Scientist: The target is an archaeal HEPN domain protein: MAEGKIEVLLRVADVNLARAEKRFQADEYDSAVFHASLAVESAANALILELGGVEAKDHRALSGLAAVLRRVKPELLMEGKYVQLIERGREIQREVVYARYPLKVGGKWVTPMEYYTREKTRKIIDDAKFVVGGIKAYFM

The starting nanobody, numbered sequentially along its chain, is: QVQLQESGGGLVQAGGSLRLSCAASGNTSSIYAMGWYRQAPGKEREFVAGINPVMTVYADSVKGRFTISRDNAKNTVYLQMNSLKPEDTAVYYCAAYDQYKGFAYWGQGTQVTVSS

Backbone model:
């Protein structure tokens, strides 16, 4: 029962959404954000491959997806849902820096655990679900 | 509920320019994006250019030669077509995309003919 790479990437996206939710329930918000970012990366790379593109690295898959769509299926970028999933996904990928490293907020250095609130993390996970779900709808 | 009126088509020599216009009327408040498609005889309709509040998008075959712009006050999009080639000959259709629905409104088309 061999699974293709695209199907594996979509399953990895689902696994990471589940892990993000589990970390959220354990009040581990920095880890939850990290898993949400991995979920959107995997889903975006699945669609990149479906469209004949090359997988992106280093949390750049949403920018890579935007570039592939612009080249192969530019008409989809006229649909608000594809623009929104790219924008929300890019925002999540920018958050991964904050989830892994100290950052300066208001002139003060803070840890990732100090930066991520429950409310902020909930929004990030919900955005990741929107991005993954929107990408999976392409395959249906 | 949305009507699209194209204008600006015609006959032009290779290397020339044309400017297409598409005015939207009716219930235009739900329009998210507007754009242009074209269909040459015996070919499928293909995307040319589009514009939404975030970006402009072009087919590879027209990049650097065509420019799309939008006048939101007039609900009108323009397609400036420079360095025209015979392969640009087609009927050009305006499309407007609803922000809530999965379909576009279409104009009736305007003929562009580029002679050698």
């Amino acid at each position: 029962m061999a699974e293709g790479k695209i199907e594996v990437l979509l399953r990895v996206a689902d696994v990471n959404l589940a892990r993000a939710e589990k970390r959220f329930q354990a009040d581990e918000y920095d880890s939850a954000v990290f898993h949400a970012s991995l979920a959107v990366e995997s889903a975006a790379n699945a669609l990149i491959l479906e469209l004949g593109g090359v997988e992106a690295k280093d949390h750049r898959a949403l920018s890579g997806l935007a570039a592939v769509l612009r080249r192969v299926k530019p008409e989809l970028l006229m649909e608000g849902k594809y623009v929104q999933l790219i924008e929300r996904g890019r925002e999540i990928q920018r958050e991964v820096v904050y989830a892994r490293y100290p950052l300066k907020v208001g002139g003060k250095w803070v840890t990732p655990m100090e930066y991520y609130t429950r409310e902020k993390t909930r929004k990030i996970i919900d955005d990741a679900k929107f991005v993954v779900g929107g990408i999976k709808a392409y395959f249906m | 509920q949305v009507q699209l009126q194209e204008s600006g088509g015609g006959l032009v020599q290779a290397g020339g320019s044309l400017r297409l216009s598409c005015a939207a009327s009716g219930n235009t408040s739900s329009i998210y994006a507007m754009g242009w498609y074209r269909q040459a005889p015996g070919k499928e309709r293909e995307f040319v250019a589009g514009i939404n509040p975030v970006m402009t998008v072009y087919a590879d075959s027209v990049k650097g030669r065509f420019t799309i712009s939008r006048d939101n006050a007039k609900n009108t999009v323009y397609l400036q077509m420079n360095s025209l080639k015979p392969e640009d000959t087609a009927v050009y259709y305006c499309a407007a995309y609803d922000q809530y629905k999965g379909f576009a409104y279409w104009g009736q088309g305007t003929q562009v003919t580029v002679s050698s």

Colleague: All structures and binding changes here are computed predictions, unconfirmed by measurement.

Scientist: The first step pairs A33F in the binder's CDR1 with Y97D in CDR3. Both original residues rest against the target's M78. What happens?

Colleague: The variant is predicted to bind far worse, and it cannot be placed reliably on the target. A bulky ring may crowd M78, or a charge may be costly beside that greasy side chain, but the two effects can't be separated. The starting design remains the running best.

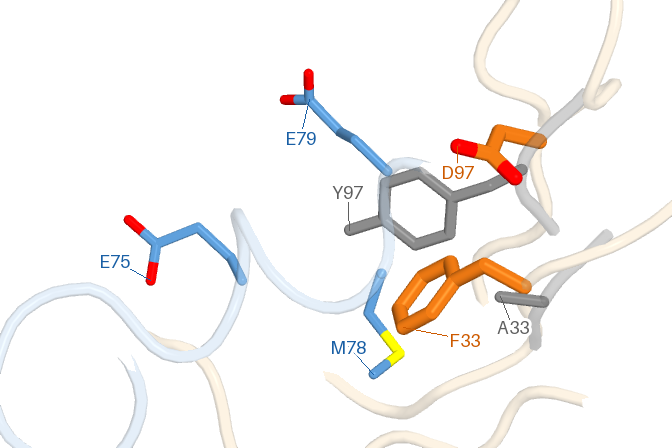
A33F and Y97D overlaid on the earlier pose, with old side chains gray, new ones orange and target E75, M78 and E79 blue. The close-ups each come from a single predicted structure, whose polar contacts are dashed; only those that persist from model to model count as bonds in the text.

Scientist: What about Y97F alone, keeping the ring that meets target M78?

Colleague: Predicted affinity is far lower, with no dependable binding mode. Only the hydroxyl is removed, which suggests that this position needs a polar group, although the contacts reveal no partner for it.

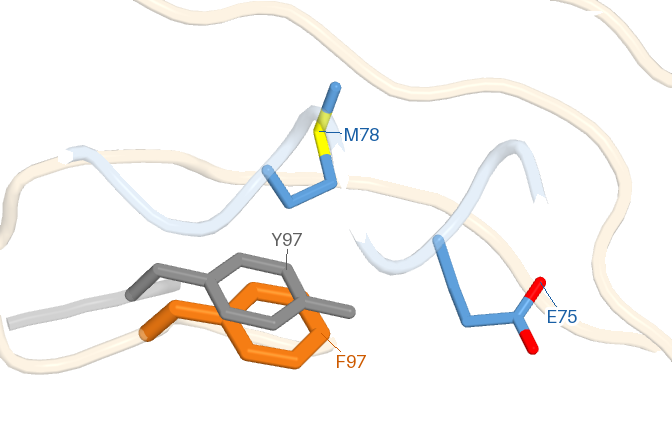
Y97F beside target E75 and M78.

Scientist: And Y97H, putting a smaller, polar ring next to M78?

Colleague: That is predicted to bind better and becomes the running best. H97 still lies against M78. Histidine may fit more comfortably than tyrosine while retaining the hydrogen-bonding ability that phenylalanine lacks.

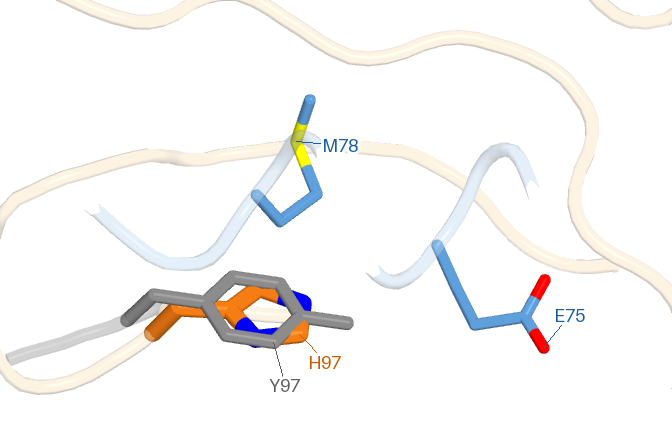
Y97H with target E75 and M78.

Scientist: With H97 in place, the binder's Y32 in CDR1 contacts target M78, E79 and G80. How does Y32Q fare?

Colleague: The swap is expected to hurt badly, and no convincing complex emerges. A flexible, polar glutamine probably cannot replace the broad, flat face that a ring lays over this stretch.

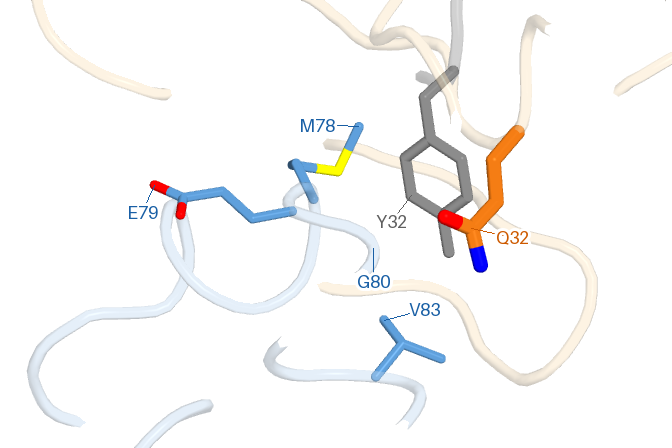
Y32Q near target M78, E79, G80 and V83.

Scientist: In CDR2, G50 and I51 only graze target M78. What do G50D and I51T do together?

Colleague: They are predicted to bind far worse, leaving the binder's placement uncertain. Aspartate may push a charge against M78, while threonine may weaken the nanobody's own packing. Either could be responsible.

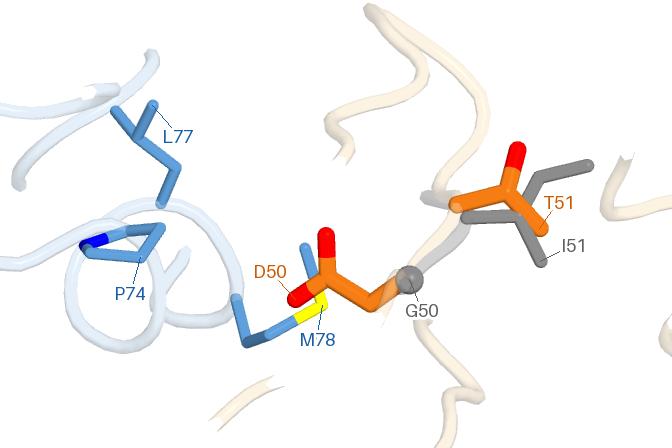
G50D and I51T superimposed on the earlier pose, with target P74, L77 and M78.

Scientist: Suppose we combine M34G in CDR1 with Y58E in CDR2. M34 just brushes target M78, and Y58 is equally marginal at target R70.

Colleague: Predicted affinity drops sharply, and there is no trustworthy pose. Such faint contacts don't explain the loss. The residue at 34 usually points into a nanobody's core, so glycine might undermine the loop, but this step doesn't isolate it.

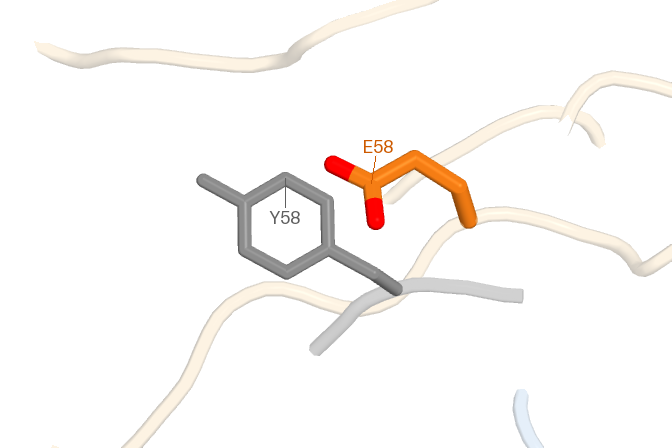
Y58E, with no target residue close enough to be drawn.

Scientist: Back at Y32, whose ring covers target M78, E79 and G80, what does Y32P give?

Colleague: It is expected to hurt a great deal, with no settled arrangement on the target. Proline removes the aromatic surface, as glutamine does, and may also distort the CDR1 backbone.

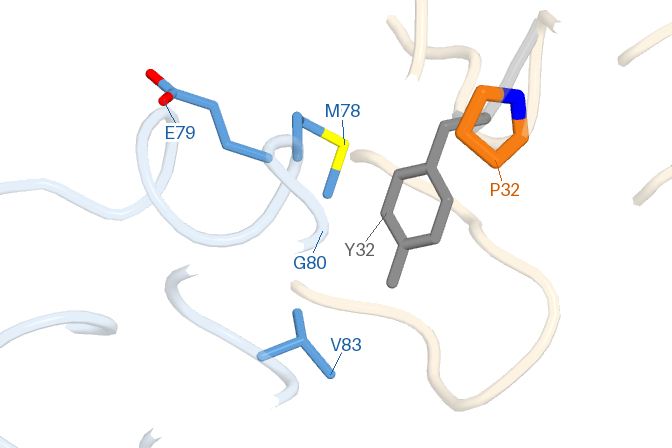
Y32P laid onto the earlier pose, beside target M78, E79, G80 and V83.

Scientist: How about V54Y with T56Q in CDR2? V54 sits against target V83, and T56 hardly reaches target R70.

Colleague: The pair is predicted to bind much worse, and its contacts can't be read with confidence. Tyrosine may be too large beside V83, or glutamine may alter the loop. The running best still carries only Y97H.

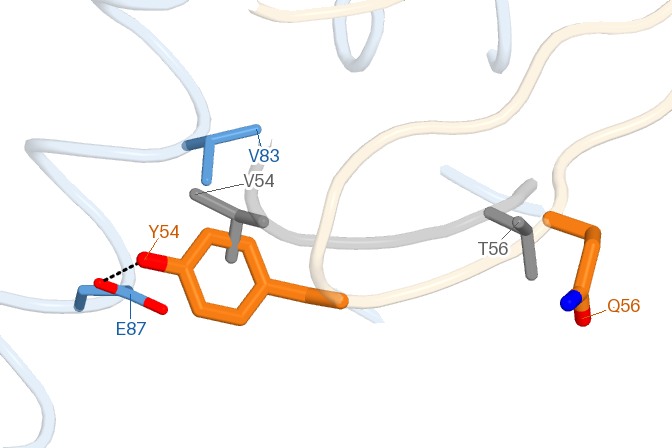
V54Y and T56Q with target V83 and E87.

Scientist: Y32F removes just the hydroxyl from the ring lying over target M78, E79 and G80. What is the prediction?

Colleague: Predicted affinity is higher, so F32 joins H97 in the running best. It keeps those contacts and also reaches target V83, although the binder's V57 loses touch with M78. Given the glutamine and proline results, the ring seems to be what matters, and without the hydroxyl it may settle better against nonpolar V83.

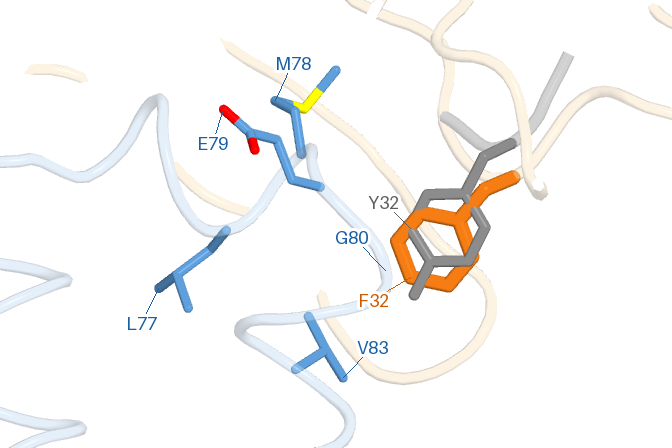
Y32F among target L77, M78, E79, G80 and V83.

Scientist: In that design, T56 makes a backbone hydrogen bond to target R70, and V57 leans on target P74 and L77. What about T56P plus V57L?

Colleague: Together they are expected to help, and both are carried forward. P56 keeps the hydrogen bond, while L57 holds P74 and L77 and regains M78. Elsewhere, the binder's M55 now meets R70, and its V54 leaves V83. Leucine's extra reach may fill the hydrophobic patch and proline may steady the loop, but neither can be credited alone.

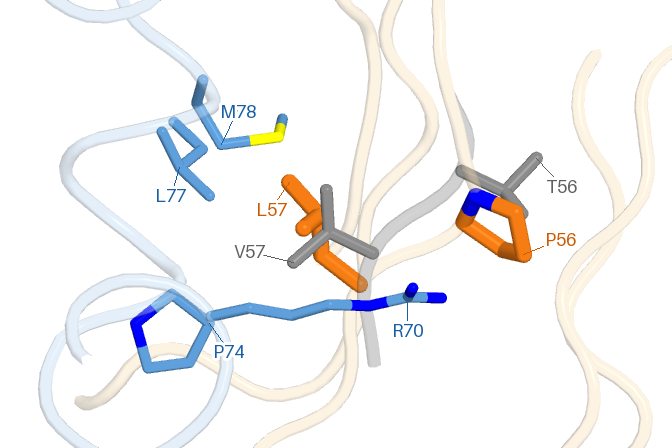
T56P and V57L with target R70, P74, L77 and M78.

Scientist: L57 now nestles among target P74, L77 and M78. What does L57K do there?

Colleague: It is predicted to bind far worse, with no credible docking. Lysine is long enough, but burying its charged tip among nonpolar side chains is probably too costly.

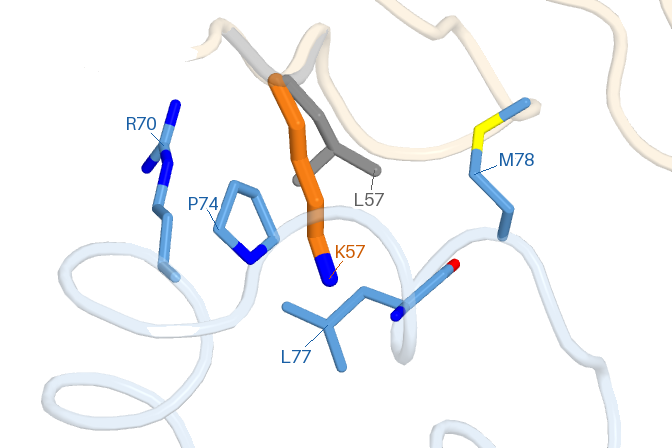
L57K overlaid on the earlier pose, with target R70, P74, L77 and M78.

Scientist: Take G50Q with G102H. G50 skims target M78, and G102 in CDR3 has no consistent contact with the target.

Colleague: Predicted affinity is much lower, and the complex is poorly defined. Glutamine may find no room near M78, though losing either glycine could also strain the backbone.

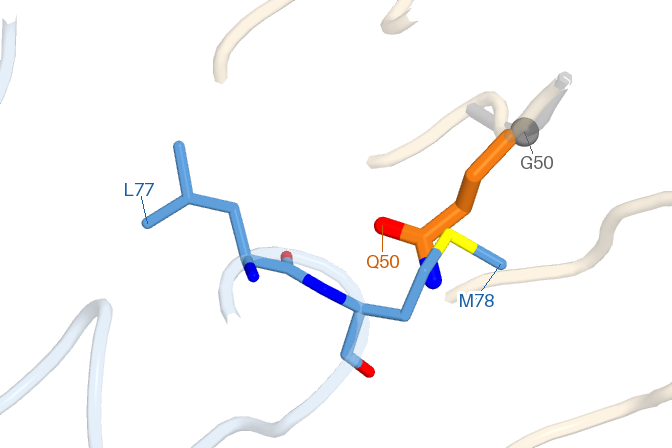
G50Q set onto the earlier pose, near target L77 and M78.

Scientist: And L57Y, putting an aromatic ring where leucine meets target P74, L77 and M78?

Colleague: That swap is expected to hurt severely. Y57 touches target R70 and L77 but gives up P74 and M78, and the binder's P56 loses its backbone hydrogen bond to R70. The rigid ring seems to fit the patch poorly and displace its neighbor.

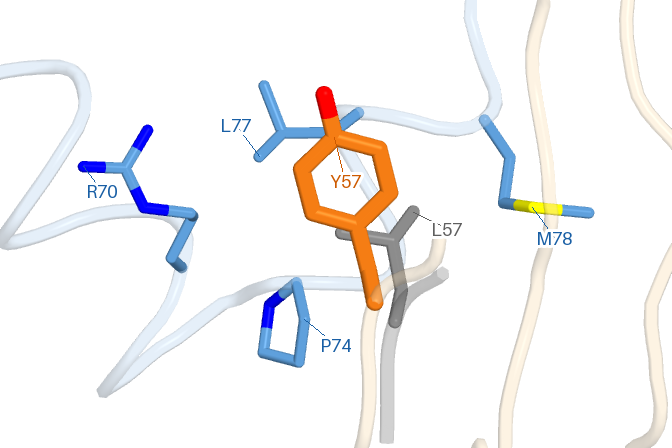
L57Y beside target R70, P74, L77 and M78.

Scientist: H97 still rests on target M78. How does H97N compare?

Colleague: Predicted affinity is essentially unchanged, so the running best keeps histidine. N97 also contacts M78. A ring is apparently unnecessary here, and a compact, neutral, polar side chain may be what counts.

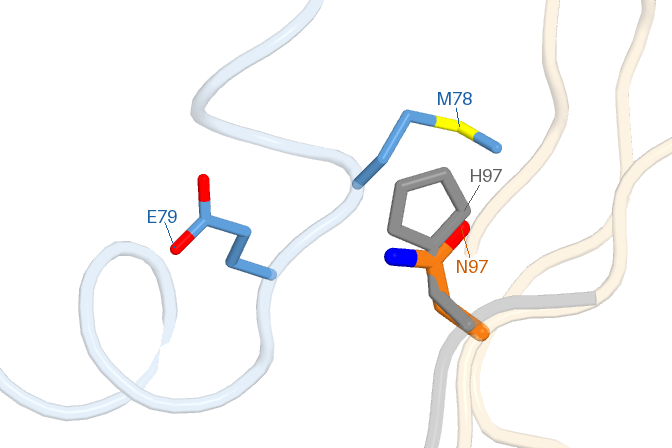
H97N with target M78 and E79.

Scientist: What about G50A alone, adding a methyl group where glycine scarcely meets target M78?

Colleague: It is predicted to bind far worse, so glycine stays. A50 presses against M78, but the binder's L57 loses its own contact with that residue. Even a methyl seems to disrupt the fit, in line with the aspartate and glutamine variants.

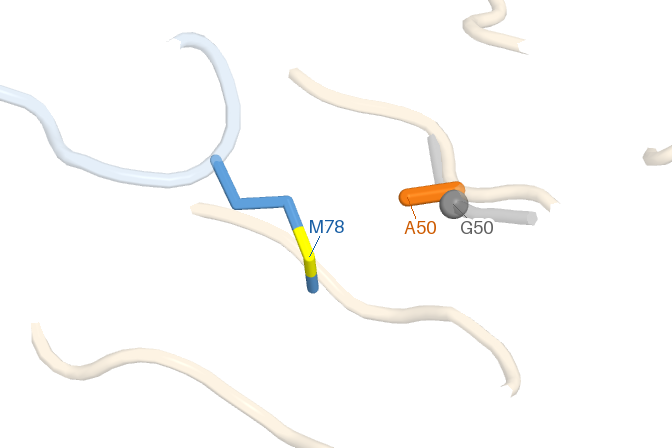
G50A next to target M78.

Scientist: Which design comes out best overall?

Colleague: The one carrying Y32F, T56P, V57L and Y97H: QVQLQESGGGLVQAGGSLRLSCAASGNTSSIFAMGWYRQAPGKEREFVAGINPVMPLYADSVKGRFTISRDNAKNTVYLQMNSLKPEDTAVYYCAAHDQYKGFAYWGQGTQVTVSS

It is predicted to bind far better than the starting nanobody, with moderate confidence in the modelled interface.

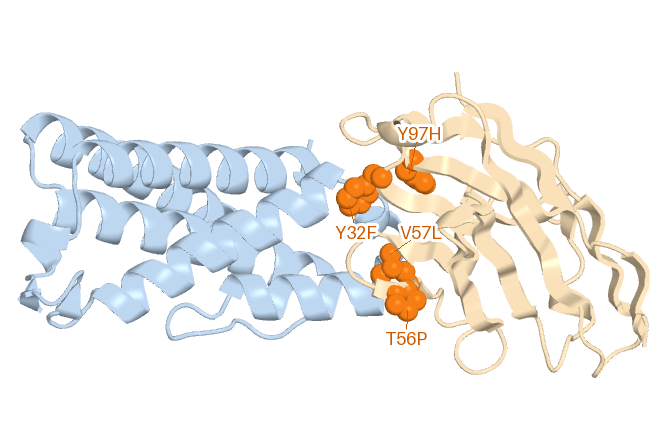
The whole final complex, with the target pale blue, the binder pale orange and side chains that differ from the start as orange spheres.

Scientist: So what does this target want from a binder?

Colleague: The predictions favor a snug, mostly nonpolar fit around M78, on a largely helical patch of the target running from R70 to V83. The binder's F32, A33, framework F47, L57 and H97 surround that methionine, with F47 also covering target P74 and E75. In CDR2, N52 hydrogen-bonds to the backbone of target L77, while M55 and the backbone of P56 engage target R70.

On the binder, they favor an aromatic ring at 32, preferably phenylalanine, leucine at 57 alongside proline at 56, histidine or asparagine at 97, and glycine at 50. They argue against losing the ring at 32, placing lysine or tyrosine at 57, using a wholly nonpolar ring at 97, or adding even a small side chain at 50.